The target is immunity protein 22 from Enterobacteriaceae. The site considered here combines a largely hydrophobic stretch of β-strands with a neighbouring loop rich in both acidic and nonpolar residues. The binder is a nanobody, whose three variable loops are called CDR1, CDR2 and CDR3. All structures and binding outcomes described here are computed, not measured.

The target sequence is: MSRDFSVYLHAAKMPAPPAWRAEIKQQGFACDLDDDFDPLTFSGFLPCPVEEKISGFEYYARELDDDDFAELDGVQPFNYSITFCAGSRPAETMAALAAASCLAKLSGGVLYDFYSGEMILAEHAVEWAKSQTA

The starting nanobody is: ELQLVESGGGLVQAGGSLTVSCAASGRTSNILAMAWSRQAPGKERELVAGIDLEGETKYADTVKGRFTISRDNAKNTLYLQMNSLKPEDTAMYYCAALALPPSPRGGPERYWGQGTQVTVSG

A model of the two together, with the target as the first chain:
């Protein structure tokens, strides 16, 4: 059963992929994000090997439409969403959790777990992600 | 789904004060921002005040210094304290929320209450 996550963030706070890869390792996740991509325009499968085994997730970057917020007149904390769609294998879920949680932490964004409907703030994202890999 | 119910509207004399409230119920854990908008007779709906997830506030120039938006996250309730009210503040006041979608294919979703009438007599 697939697991899907999104991170909502400001594009100006998107980390460079090498810094994102480094954060994943610093936090002790056992996956290695492919860091040769443009995080605001890339779409497709993003490799993130786990202990040298093939792993990764589908990655979708989407600019949030200003028309969705017209009647709220710019009361919107974020302008981008990054969606991570993990397959059914535990390694794929772990890769997506590691990438999404570290992105939320680095960007100051929010992590959203579509399975549970839970919104996780940046300061709690990595701890939460580690609790999900048990 | 998320439901918003406003209360606290009424008739008030010019120069007076009034607080309107908006109770959020249902799926409230994914709210990104909340706001008050108003619509006076013959006018388009306009933003009055908003508050985001981090507590940052925004006010229309016409109410700045007189109105205060606040949110009690424990009660899932949004407030608008309105001071120094003017006849021009007469409007239906609507609570709005921006929430994360139930599925990854959608964008953030907007929710509106039914409104509460504020009438300021001069």
């Amino acid at each position: 059963m697939s697991r899907d996550f999104s991170v909502y963030l400001h594009a100006a706070k998107m980390p460079a992929p090498p810094a994102w890869r480094a954060e994943i390792k610093q936090q002790g996740f056992a996956c290695d994000l492919d860091d040769d991509f443009d995080p605001l325009t890339f779409s497709g499968f993003l490799p993130c090997p786990v202990e040298e085994k093939i792993s990764g997730f589908e990655y979708y970057a989407r600019e949030l439409d200003d028309d969705d917020f017209a009647e709220l007149d710019g009361v919107q904390p974020f302008n981008y969403s990054i969606t991570f769609c993990a397959g059914s294998r535990p390694a794929e879920t772990m890769a997506a959790l590691a990438a999404a949680s570290c992105l939320a932490k680095l960007s100051g964004g929010v992590l959203y777990d579509f399975y549970s409907g839970e919104m996780i703030l940046a300061e709690h994202a990595v701890e939460w992600a580690k609790s999900q890999t048990a | 789904e998320l439901q918003l119910v406003e209360s606290g509207g009424g008739l008030v004399q010019a120069g007076g004060s009034l607080t309107v409230s908006c109770a959020a119920s249902g799926r409230t854990s994914n709210i990104l921002a909340m706001a008050w908008s108003r619509q006076a007779p013959g006018k388009e709906r306009e933003l009055v005040a908003g508050i985001d997830l981090e507590g940052e506030t925004k006010y229309a120039d016409t109410v700045k210094g007189r109105f205060t938006i606040s949110r009690d996250n424990a009660k899932n309730t949004l407030y608008l304290q309105m001071n120094s009210l003017k006849p021009e503040d007469t409007a239906m006041y609507y609570c709005a929320a921006l929430a994360l979608p139930p599925s990854p294919r959608g964008g953030p979703e907007r929710y509106w209450g039914q409104g509460t009438q504020v009438t300021v007599s001069g």

Numbering is sequential along each chain and follows no antibody scheme. Initially, the binder's Leu32 and Ala33 lie against the target loop around Val75 to Phe78, Leu53 and Leu100 cover the strands, and Leu98 meets target Phe69 and Gln76. Each candidate is compared with the parent, the best design so far, and only an improvement replaces it.

The first candidate changes proline 102 to glycine: no change in predicted binding. This CDR3 proline only grazes target Phe114, and glycine makes no lasting contact, so the ring appears to contribute little.

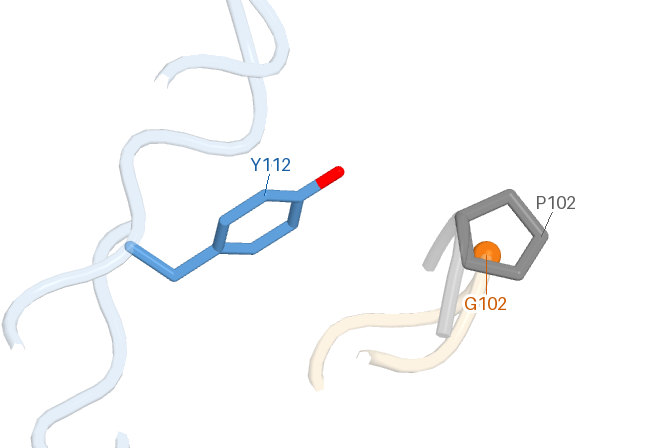
Proline 102 to glycine near target Tyr112, with the old side chain gray, the new one orange and target residues blue. The close-ups each come from a single predicted structure, whose polar contacts are dashed; some don't hold up in repeat predictions, and the text doesn't count them.

Next, isoleucine 31 is changed to tryptophan in CDR1. The computed outcome for binding is no change. Both side chains merely brush target Met119, so the larger ring finds no additional surface to cover.

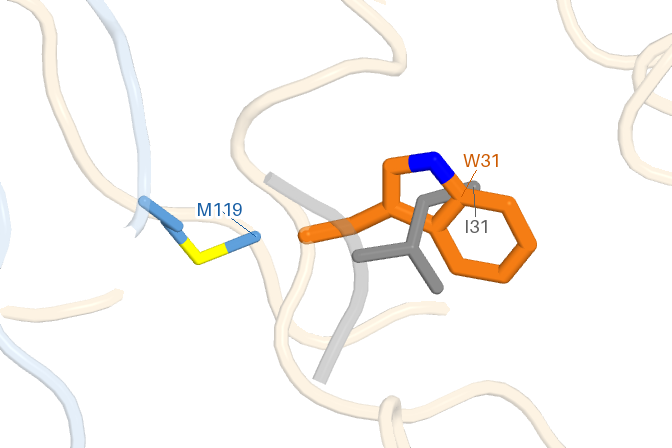
Isoleucine 31 to tryptophan, with target Met119.

After substitution of glycine 107 to arginine, the nanobody is predicted to bind more tightly. Glycine scarcely reaches target Arg62, whereas arginine extends from CDR3 to form a salt bridge with target Asp65. In this setting, that pairing may outweigh both the nearby like charge of Arg62 and the loss of a hydrogen bond from binder Arg110 to the target's Asp68 backbone. This candidate becomes the parent.

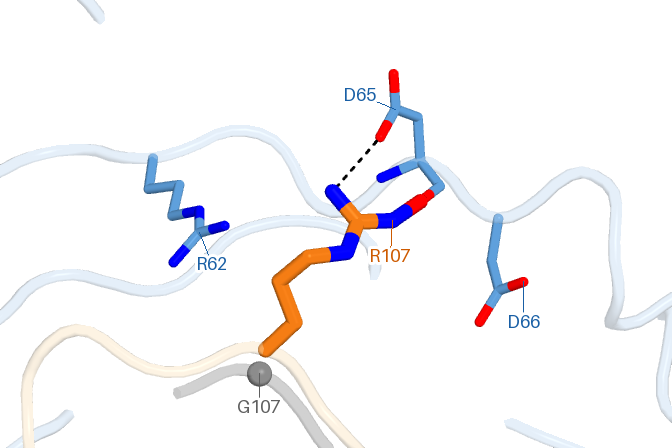
Glycine 107 to arginine, with target Arg62, Asp65 and Asp66.

With arginine 105 to proline and arginine 107 to proline, the binder is expected to bind about as tightly as before. The salt bridge disappears, along with a backbone hydrogen bond from position 105 to target Arg62. In exchange, Pro105 rests on target Phe114, and binder Arg27 and Asn30 bond to the target's Gly117 backbone. Gains and losses plausibly cancel, and the parent keeps both arginines.

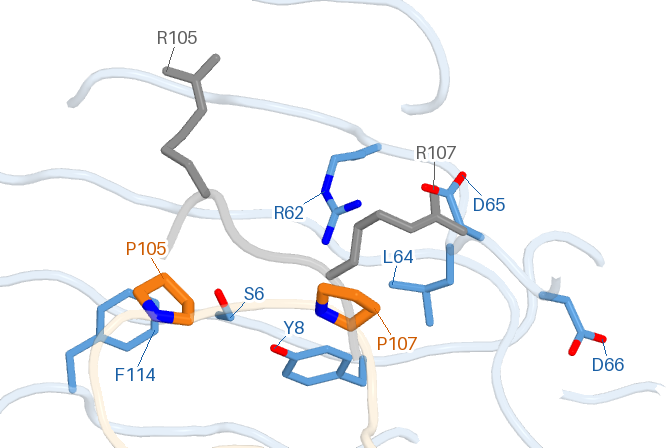
Arginines 105 and 107 to proline, with target residues including Arg62, Leu64, Asp65 and Phe114.

The modelled effect of arginine 27 to lysine with aspartate 52 to lysine is that binding gets neither stronger nor weaker. In CDR1, position 27 trades a hydrogen bond to target Tyr112 for one to the Gly117 backbone. In CDR2, Lys52 lies more fully against target Val75 than aspartate does, without net benefit for the pair.

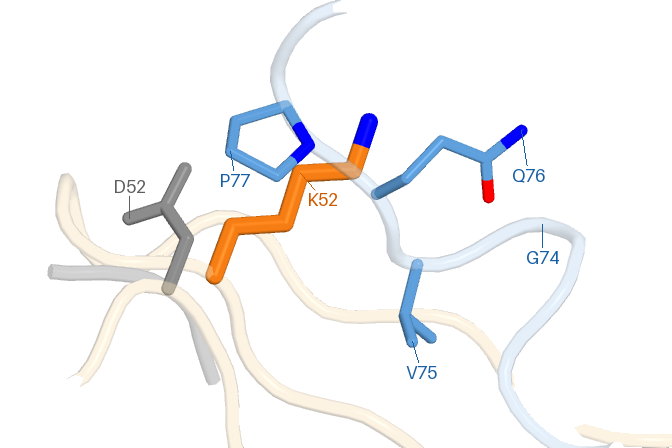
Aspartate 52 to lysine, with target Gly74 through Pro77.

Another candidate pairs glutamate 54 to aspartate with leucine 98 to arginine: a worse binder by prediction. Shortening residue 54 withdraws a negative charge from near target Glu123 but leaves no stable contact. Arg98 retains target Phe69 and Leu72 while losing Gln76. Placing a charge among nonpolar side chains is the more plausible cost, although neither substitution is tested alone.

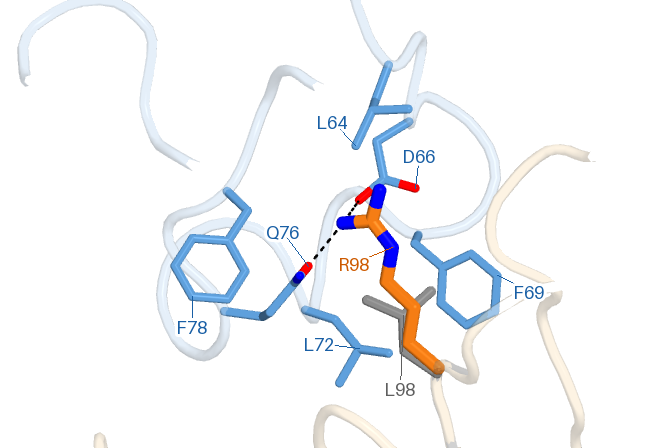
Leucine 98 to arginine, with target residues including Phe69, Leu72 and Gln76.

The binder then receives asparagine 30 to tryptophan and isoleucine 51 to tryptophan. The predicted outcome is a decline in binding. In the parent, Asn30 sits against target Tyr112 and Ile51 lightly touches target Val75. The candidate cannot be placed reliably on the target, so its contacts offer no explanation.

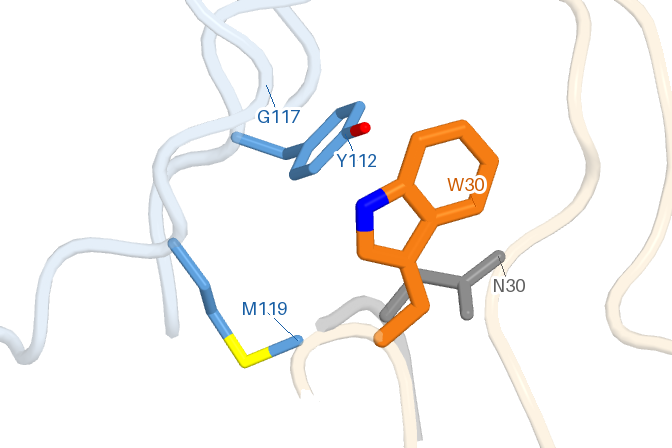
Asparagine 30 to tryptophan, with target Tyr112, Gly117 and Met119.

After isoleucine 51 to leucine and arginine 110 to tyrosine, the modelled nanobody likely binds as before. Position 51 remains marginal to target Val75. Where Arg110 meets target Phe69, tyrosine also covers Asp68, Glu71 and Leu72 and bonds to the Asp68 backbone. The contacts do not explain why this broader footprint brings no gain.

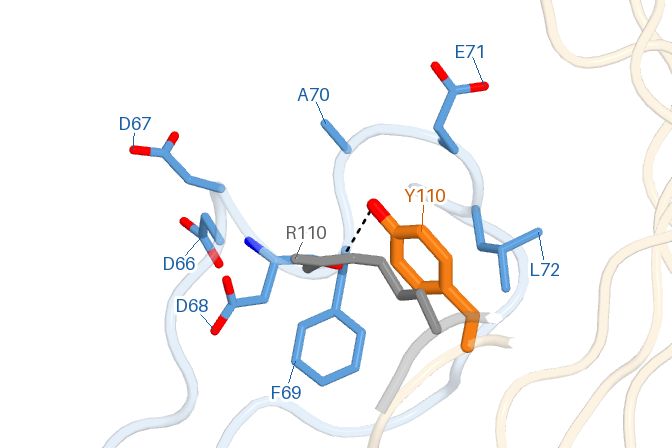
Arginine 110 to tyrosine, with target Asp66 through Leu72.

With arginine 105 to glutamate, arginine 107 to glycine and proline 108 to leucine, the binder is expected to bind more tightly. Position 105 loses its bond to target Arg62, and the return to glycine removes the Asp65 salt bridge. However, Leu108 reaches beyond proline's partner, target Leu64, to Tyr8 and Gln76, while the backbone of binder Pro104 now bonds to Arg62. A better seating of CDR3 may be responsible, but no single substitution can be credited. All three pass into the new parent.

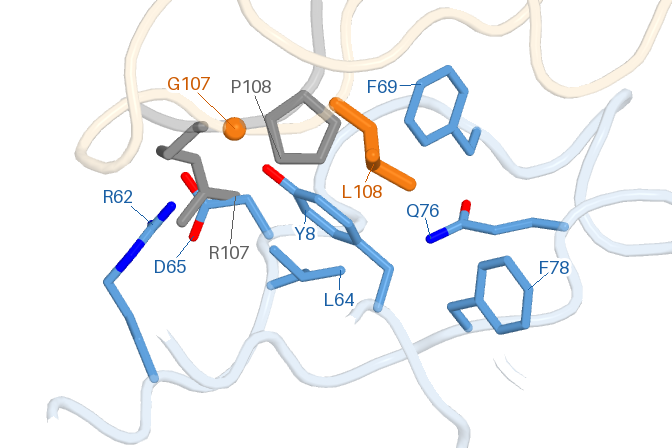
Proline 108 to leucine and arginine 107 to glycine, with target residues including Tyr8, Arg62, Leu64, Asp65 and Gln76.

The predicted effect of glutamate 54 to phenylalanine is that binding gets stronger. An acidic side chain close to target Glu123 gives way to a ring lying on target Pro77 and Phe78, and the adjacent binder Leu53 settles onto the same pair. Since the earlier candidate containing Asp54 also escapes Glu123 without benefit, nonpolar packing may matter beyond charge relief, though Arg98 confounds that comparison. Phe54 is carried forward.

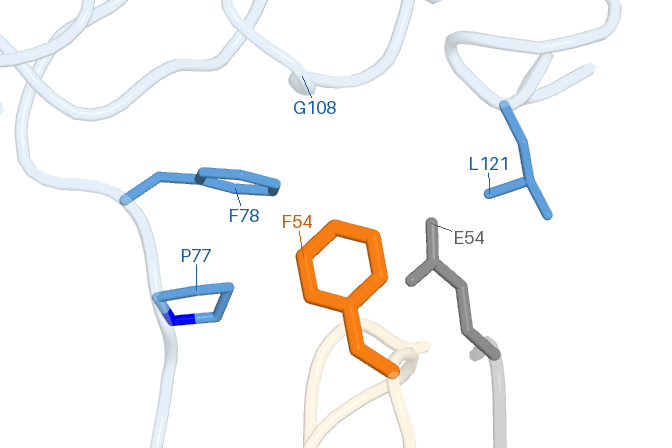
Glutamate 54 to phenylalanine, with target Pro77, Phe78, Gly108 and Leu121.

The following candidate changes proline 102 to leucine: no change in computed binding. Leucine, like proline, only skims target Phe114. Together with the glycine result, this suggests a peripheral position that tolerates different sizes.

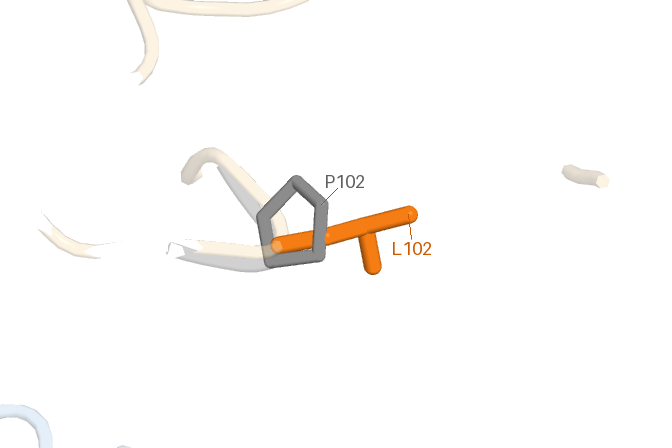
Proline 102 to leucine, with no target residue close enough to be drawn.

Two substitutions are then made together, alanine 33 to valine and aspartate 52 to asparagine. The expected outcome for binding is an improvement. Alanine contacts only target Val75, whereas valine also reaches Phe69 and Gln76. Asn52 turns a glancing contact into packing against Val75 and a hydrogen bond to its backbone, perhaps because an amide can donate such bonds and a carboxylate cannot. Binder Ala35 and framework Leu47 also close onto target Phe69. Both substitutions enter the parent, their separate contributions unresolved.

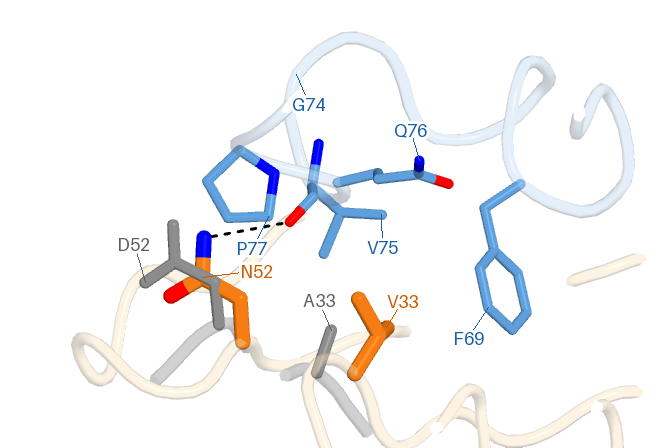
Alanine 33 to valine and aspartate 52 to asparagine, with target Phe69 and Gly74 through Pro77.

After valine 33 to leucine, asparagine 52 to threonine and leucine 53 to methionine, the nanobody is predicted to bind more loosely. Leu33 keeps the same partners, Met53 adds target Val110, and binder Arg110 gains a salt bridge to target Asp65. Thr52, however, lacks the hydrogen bond to the target's Val75 backbone. That loss may contribute, as may a poorer fit at 33 or 53.

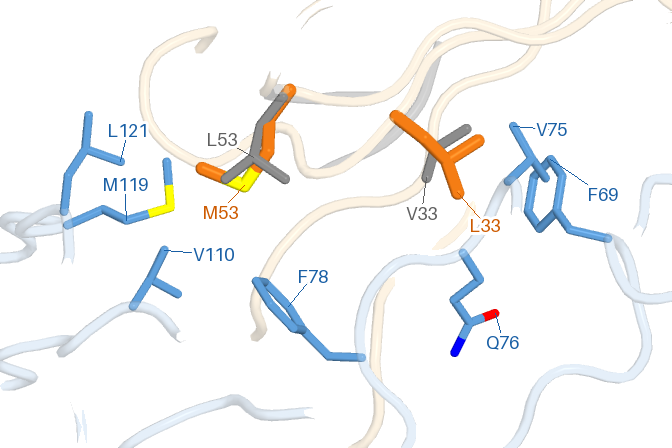
Leucine 53 to methionine and valine 33 to leucine, with target residues including Phe69, Val75, Phe78, Val110 and Met119.

With asparagine 52 to arginine and proline 102 to serine, the binder is expected to bind far less tightly. Arg52 preserves the bond to target Val75 and adds Pro77, but binder Val33 loses target Phe69 and Gln76, and Ala35 also parts from Phe69. Ser102 stays peripheral. Given the earlier tolerance at 102, the likelier cause is that the bulky guanidinium group displaces CDR1 from the target loop.

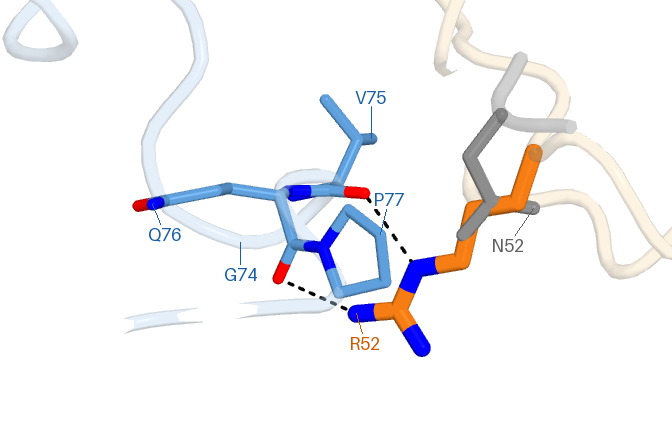
Asparagine 52 to arginine, with target Gly74 through Pro77.

The computed effect of leucine 32 to alanine, leucine 98 to phenylalanine and leucine 100 to phenylalanine is that binding gets much weaker. Ala32 no longer reaches target Phe78, Phe98 exchanges target Gln76 for Asp68, and Phe100 loses target Tyr112. The leucines apparently match these surfaces in shape as well as hydrophobicity, although the loss cannot be divided among them.

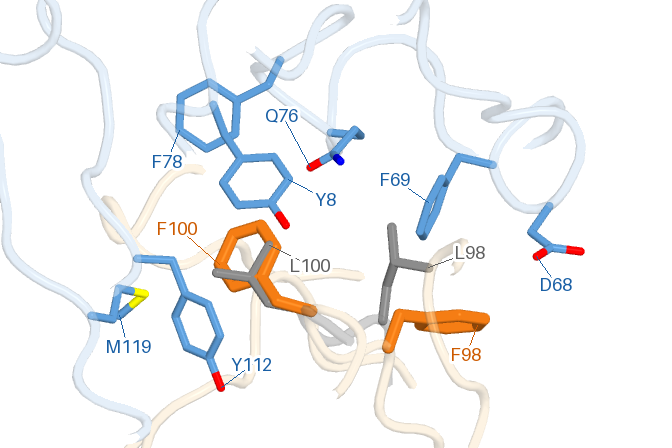
Leucines 98 and 100 to phenylalanine, with target residues including Tyr8, Asp68, Phe69, Gln76 and Tyr112.

The best design overall is therefore the twelfth candidate, which differs from the start by Val33, Asn52, Phe54, Glu105 and Leu108. It is predicted to bind far better than the starting nanobody, and its interface is modelled with confidence.

Its sequence is: ELQLVESGGGLVQAGGSLTVSCAASGRTSNILVMAWSRQAPGKERELVAGINLFGETKYADTVKGRFTISRDNAKNTLYLQMNSLKPEDTAMYYCAALALPPSPEGGLERYWGQGTQVTVSG

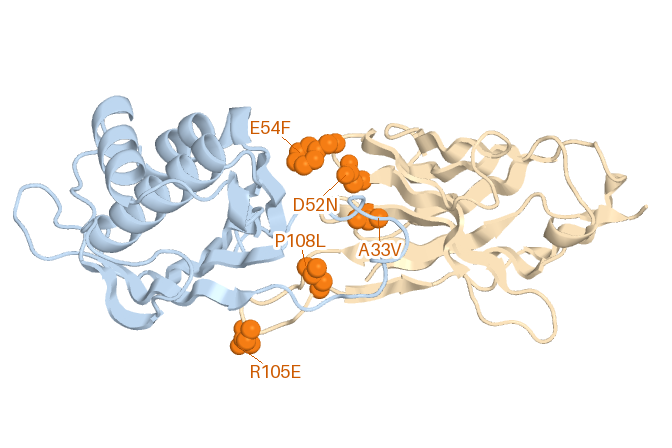
The final complex, with the target pale blue, the binder pale orange and side chains that differ from the start as orange spheres.

Against this target, the predictions favor closely fitted nonpolar side chains along the loop from Phe69 to Phe78. The binder's Val33, Ala35, Leu47 and Leu98 gather around target Phe69, while Leu32, Leu53 and an aromatic residue at 54 cover target Phe78. A compact amide at 52 suits the target's Val75 backbone, and Leu100 spans target Tyr8, Tyr112 and Met119 on the strands. In CDR3, Glu105, Gly107 and Leu108 are favored as a set, although in the final model it is the backbone at 105 and 106 that holds target Arg62, and Leu108 is not a principal contact. Binder positions 31 and 102 offer little in the variants tried. Subject to the caution that each was tested alongside other substitutions, the predictions disfavor arginine at 52 or 98, paired tryptophans at 30 and 51, giving up the hydrogen bond at 52, and resizing the leucines at 32, 98 and 100.